Side-chain replacements in a minibinder against Gpw/gp25/anti-adapter protein IraD

The target was the bacterial Gpw/gp25/anti-adapter protein IraD: MITGMDATTGRSITGDAHLRQSIADILSTRKGTRTMRRDYGSDVPRHVDRPLNRSTIVDIVADAAIALEKWEPRIRVERVIPSRVGGRLCLDMEFTRLIDGETITLEGIAL

The starting binder was: QFERLLRLFQVIRRLFKEKMEDDDPEDLKKEVTKLMEKELKKESNPEVIKLLKEKAENFAKILFNAFEFNNQ

Predicted complex (target, then binder):
């Protein structure tokens, strides 16, 4: 509970850091970019220049949930909220960690 | 098994994109439920049916939440 710990929570940042990095990597990795794992990643990057209308929101949310279902079995996706911050596509996300039922939030995943 | 789940997700996604402007949210929920039941009839193992149903219901919930958040 000490390495990288927030002084106020008592919860190790290291405990979630690998999971957060895995999630961000899956969502930001365009399918076909890994030579040995061509289906790894998501289609979310395909939407970074699209207008954030209702149809595009459905596509982003679906692509994120699909990719994480395939590549990150340690969590259940609870919420995915796309937005634009400074012209950049960002995702705010909420997950349940399956091993202990704890909620994880990731804010401002930039794509 | 993932391929069956992916197929179900894509059918639900398509329904949302087709109906999102014109439908009452309660009618969309009913249509999603009906669609899931139709697709799940292709499975014979009750444990697989329950797992696929649980995951599909969660997927639909995620889409509904994103819809409501952007629907001011």
């Amino acid at each position: 509970m000490i390495t990288g710990m927030d002084a106020t929570t008592g919860r190790s940042i290291t405990g979630d850091a690998h999971l957060r990095q895995s999630i961000a990597d899956i969502l930001s990795t365009r399918k076909g970019t890994r030579t040995m794992r061509r289906d790894y990643g998501s289609d979310v990057p395909r939407h970074v220049d699209r207008p954030l209308n209702r149809s595009t929101i459905v596509d982003i949310v679906a692509d994120a949930a699909i990719a994480l279902e395939k590549w990150e079995p340690r969590i259940r996706v609870e919420r995915v909220i796309p937005s634009r911050v400074g012209g950049r596509l960002c995702l705010d996300m909420e997950f349940t960690r399956l091993i202990d039922g704890e909620t994880i939030t990731l804010e401002g995943i930039a794509l | 098994q993932f391929e069956r789940l992916l197929r179900l997700f894509q059918v639900i996604r398509r329904l949302f994109k087709e109906k999102m402007e014109d439908d009452d949210p309660e009618d969309l929920k009913k249509e999603v439920t009906k669609l899931m039941e139709k697709e799940l009839k292709k499975e014979s193992n009750p444990e697989v049916i329950k797992l696929l149903k649980e995951k599909a219901e969660n997927f639909a919930k995620i889409l509904f939440n994103a819809f409501e958040f952007n629907n001011q």

All structures and binding effects described here were predicted by computer, not measured in a laboratory.

Applied to the starting binder, Phe2Trp/Asn70Leu favored predicted binding. In the binder's first helix, Trp2 kept the contacts with target Glu69 and Lys70 and also reached Ile66. In its third helix, Leu70 lay against target Ile57, as asparagine had. Either replacement could have helped by burying more nonpolar surface. This design became the template, the best so far and the basis for further steps.

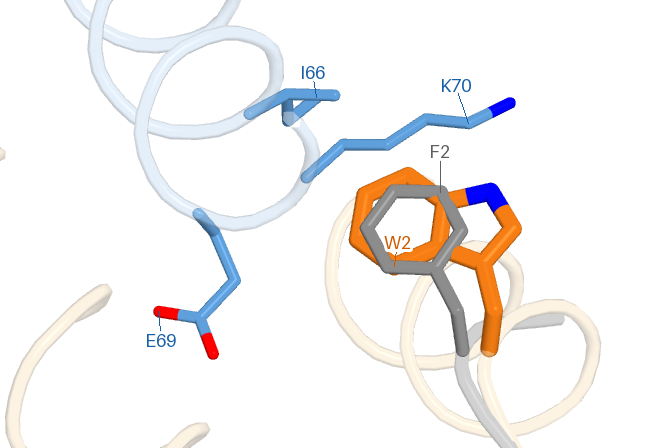
Phe2Trp beside target Ile66, Glu69 and Lys70, with the old side chain gray, the new one orange and target residues blue. Each close-up shows one of several predicted models, with close polar atoms joined by dashes; the description keeps to bonds found in a majority of the models.

Introducing Phe9Met was predicted to leave binding intact. Methionine kept the ring's contact with target Ile66 but not Glu69, suggesting that the latter was dispensable here. The template stayed as it was.

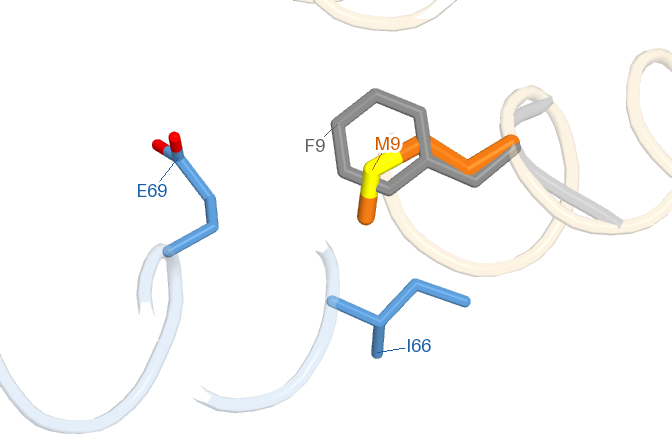
Phe9Met beside target Ile66 and Glu69.

After Gln10Leu/Phe16Val, the modelled binder held on about as tightly as the template, which was retained. In the first helix, position 10 only grazed target Ile66 with either side chain, while valine preserved the contact that Phe16 had made with target Val58.

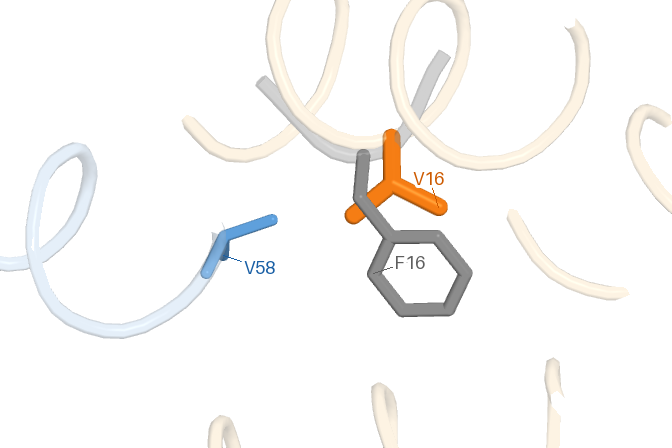
Phe16Val beside target Val58.

The next step evaluated Gln10Met/Lys55Asn, which gave a looser predicted binder and was dropped. In the third helix, Lys55 had rested against target Glu69 and formed a salt bridge with it, whereas the shorter, uncharged asparagine hardly reached it. Since binder position 10 remained peripheral, the lost charge pair was the likelier cause, though it was not tested alone.

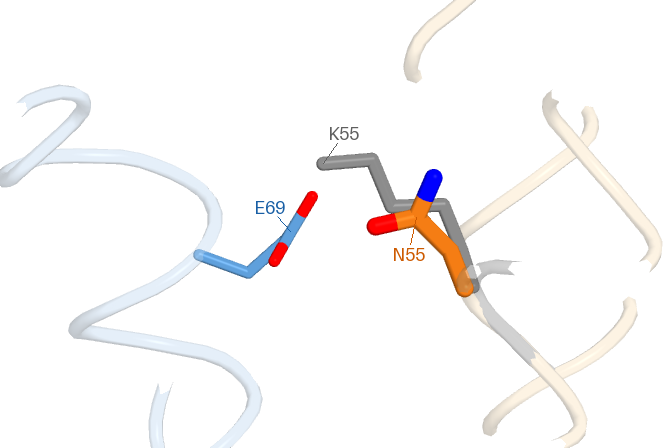
Lys55Asn beside target Glu69.

The computed effect of Ile62Val/Leu63Lys on affinity was detrimental. Val62 still met Val77 and Val80 on a target strand and added Glu78 and Arg79. Leu63, however, had covered target Val58, Val61 and Ala62, and lysine kept only Val61. A charge on this nonpolar patch may have been costly, although the smaller valine could also have contributed. Neither replacement was kept.

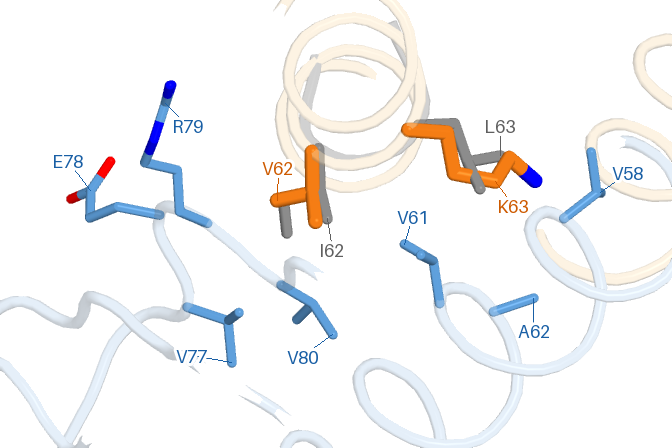
Ile62Val/Leu63Lys with target Val58, Val61, Ala62 and Val77 through Val80.

The binder was next altered by Lys61Arg, and its predicted grip stayed as it was. Lysine had only brushed target Glu78, while arginine formed a salt bridge with it and a hydrogen bond to its backbone. Such polar contacts compete with water, which may explain why they brought no clear gain. The template kept lysine.

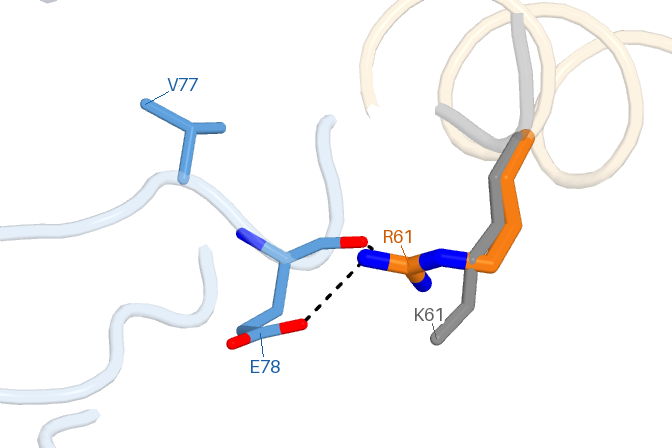
Lys61Arg beside target Val77 and Glu78.

Applied to the template, Leu35Ile was neutral for predicted binding and was not adopted. This position lay in the binder's second helix, where neither side chain made steady contact with the target.

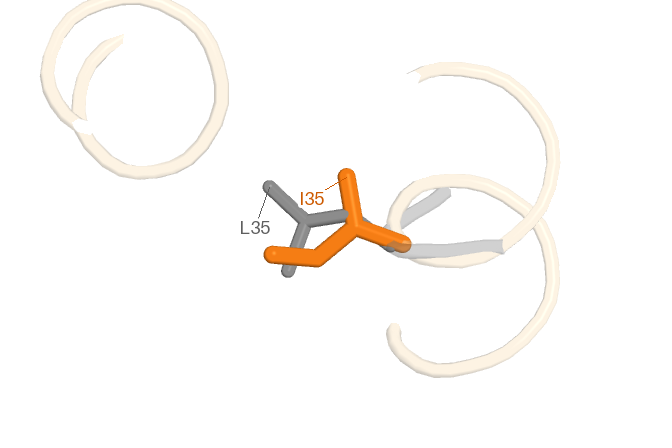
Leu35Ile, with no target residue close enough to be drawn.

Introducing Glu21Ser/Asp23Glu left computed binding much the same. Binder position 21 had no steady partner on either side of this comparison, and loop position 23 lost only a glancing contact with target Arg54, so little seemed to be at stake. The template was unchanged.

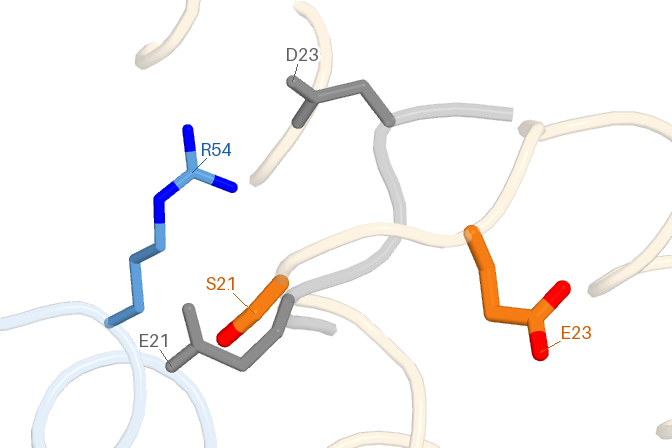
Glu21Ser/Asp23Glu near target Arg54.

After Phe59Ile, the binder was expected to hold the target more loosely than the template did. From the third helix, the ring had lain across target Ala62, Ala65 and Ile66, but isoleucine merely skimmed Val61 and the alanines. Alanines leave a low surface on a helix, which probably took a large side chain to reach. Phe59 was retained.

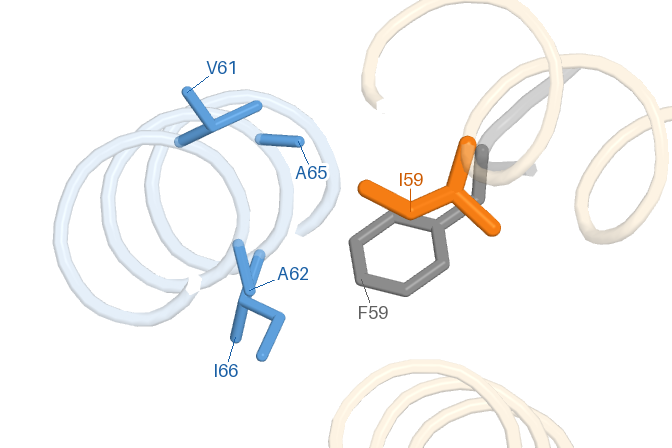
Phe59Ile with target Val61, Ala62, Ala65 and Ile66.

The following step evaluated Asn58Gln/Leu63Tyr, and the result was a far looser predicted binder, which was discarded. Gln58 kept the contact with target Arg76 and the hydrogen bond to the Val77 backbone, and added a hydrogen bond to Arg76. Tyr63 met the same target residues as leucine, though binder Ala66 lost touch with target Val61. These contacts did not explain so large a drop. Tyrosine may have been too bulky or polar for the site, but its effect was not isolated.

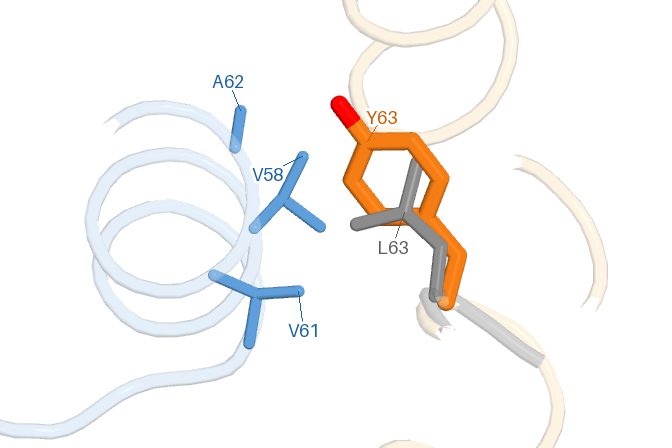
Leu63Tyr with target Val58, Val61 and Ala62.

The predicted effect of Phe9His on affinity was detrimental, so Phe9 stayed. Like methionine earlier, histidine kept target Ile66 and lost Glu69, so that loss alone could not account for the result. Its greater polarity beside Ile66 was a more plausible cause. Binder Phe59 also lost contact with target Ile66, as did binder Ala66 with target Val61.

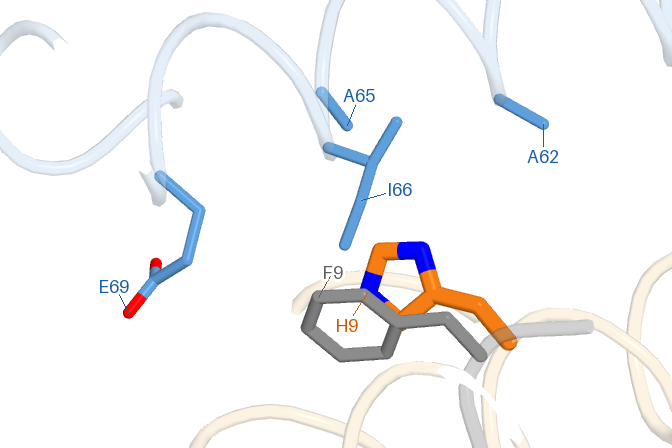
Phe9His with target Ala62, Ala65, Ile66 and Glu69.

The binder was then altered by Phe69Val, which kept its modelled grip as it was. Near the end of the third helix, both side chains rested on target Ile81, suggesting that a smaller nonpolar group sufficed. The replacement was not carried forward.

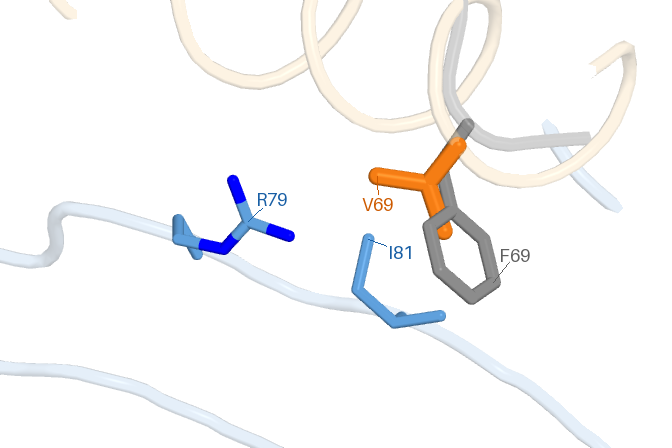
Phe69Val beside target Arg79 and Ile81.

Applied to the template, Trp2Phe/Asn71Phe was predicted to be binding-neutral and was set aside. Binder position 2 gave up target Ile66, while position 71 traded a hydrogen bond to target Arg54 for packing against Arg54 and Ile57. The effects might have cancelled, or both might have been small.

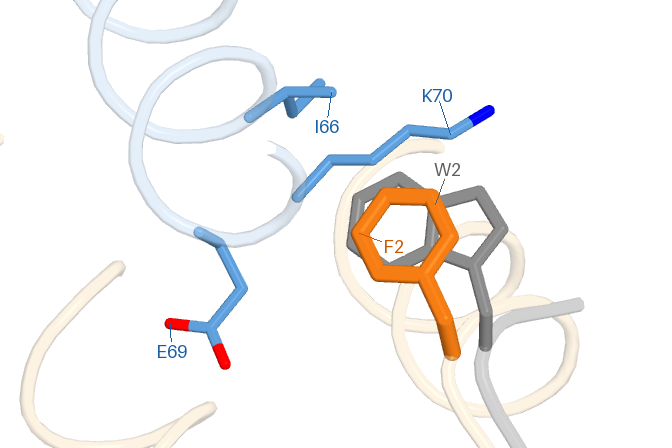
Trp2Phe beside target Ile66, Glu69 and Lys70.

Introducing Ala66Leu raised predicted binding. On the binder's third helix, alanine had reached only target Val61, whereas leucine also met Ile57, Val58 and Pro82. It apparently filled a nonpolar hollow between the target's helix and strand. Elsewhere, binder Leu63 lost its contact with target Val61, and binder Glu21 gained a salt bridge to target Arg54. This design became the template.

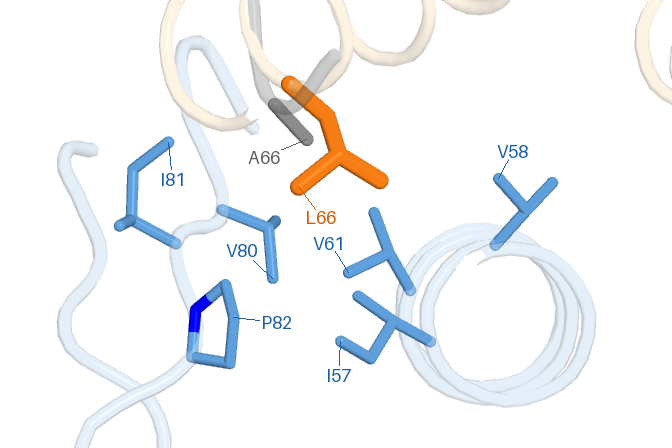
Ala66Leu among target Ile57, Val58, Val61, Val80, Ile81 and Pro82.

After Phe9Met was tried on this new template, the modelled binder held on about as tightly as before. Methionine again kept target Ile66 and gave up Glu69, supporting the idea that nonpolar character mattered more here than a ring. The template kept Phe9.

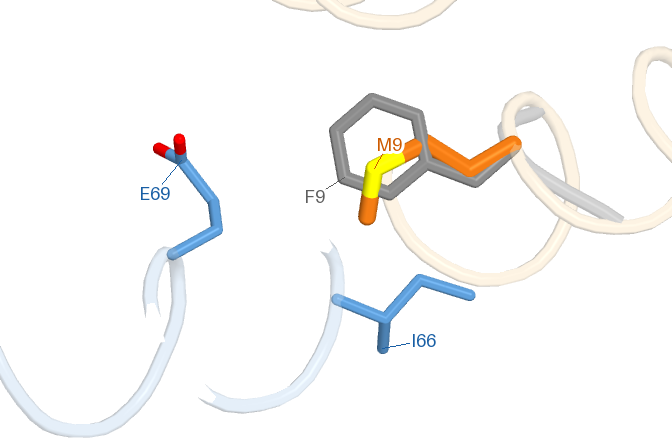
Phe9Met beside target Ile66 and Glu69.

Another step evaluated Glu21Lys/Phe59Leu, which produced a looser predicted binder and was not kept. Lys21 lost the salt bridge to target Arg54, whose positive charge it now shared. Leu59 lost target Ile66 and only grazed Ala62 and Ala65. This echoed the result with isoleucine at that position, but either replacement could have contributed.

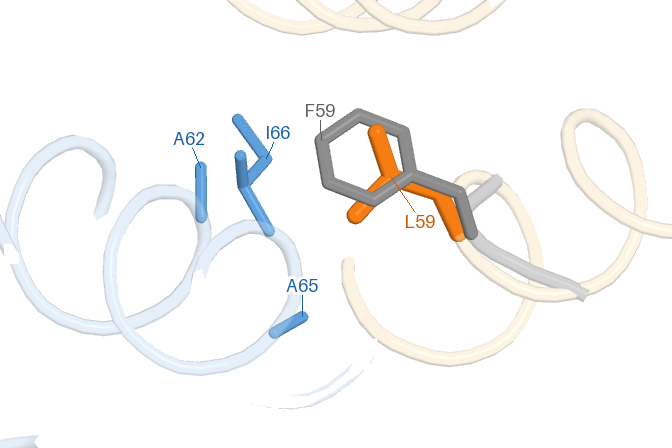
Phe59Leu with target Ala62, Ala65 and Ile66.

No effect on affinity was predicted for Leu6Tyr. Both side chains leaned on target Ile66 from the binder's first helix, and the larger ring found no new partner. The template stood.

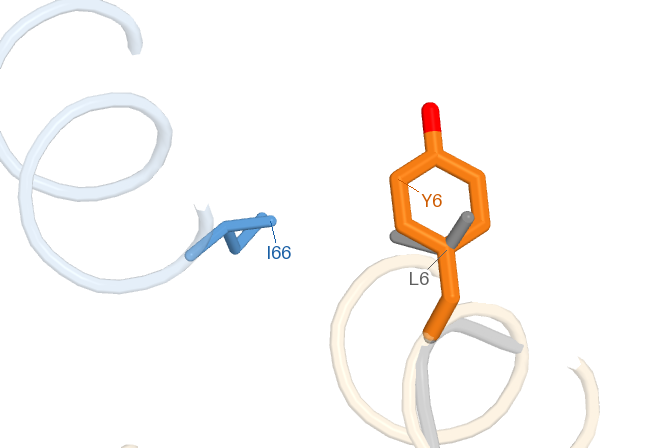
Leu6Tyr beside target Ile66.

The best design overall carried Phe2Trp/Asn70Leu/Ala66Leu. It was predicted to bind far better than the starting binder, and its interface was modelled with confidence. Its sequence was: QWERLLRLFQVIRRLFKEKMEDDDPEDLKKEVTKLMEKELKKESNPEVIKLLKEKAENFAKILFNLFEFLNQ

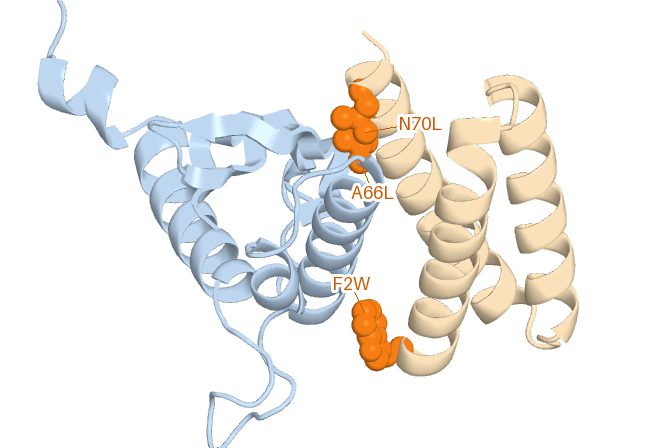
The whole final complex, with the target pale blue, the binder pale orange and the side chains that differ from the start as orange spheres.

Taken together, the predictions favored a binder whose first and third helices covered the target's nonpolar surface from Ile57 to Ile66 and along the neighboring strand. The clearest preferences were for leucine at binder position 66, reaching toward target Ile57 and Pro82, and phenylalanine at 59, lying over target Ala62 and Ala65. Binder Trp2 and Leu70 were favored as a pair, and position 9 suited a nonpolar side chain, either phenylalanine or methionine. Around this core, the favored design had salt bridges from binder Arg13 and Lys17 to target Asp59, from binder Glu21 to target Arg54, and from binder Lys55 and Lys61 to target Glu69 and Glu78, respectively.

The predictions tolerated the alternatives tried at binder positions 6, 35, 61 and 69, but argued against histidine at 9 and a smaller aliphatic side chain at 59. Less certainly, because the evidence came from paired replacements, they favored keeping Lys55 and avoiding a charged or bulky polar residue in place of Leu63.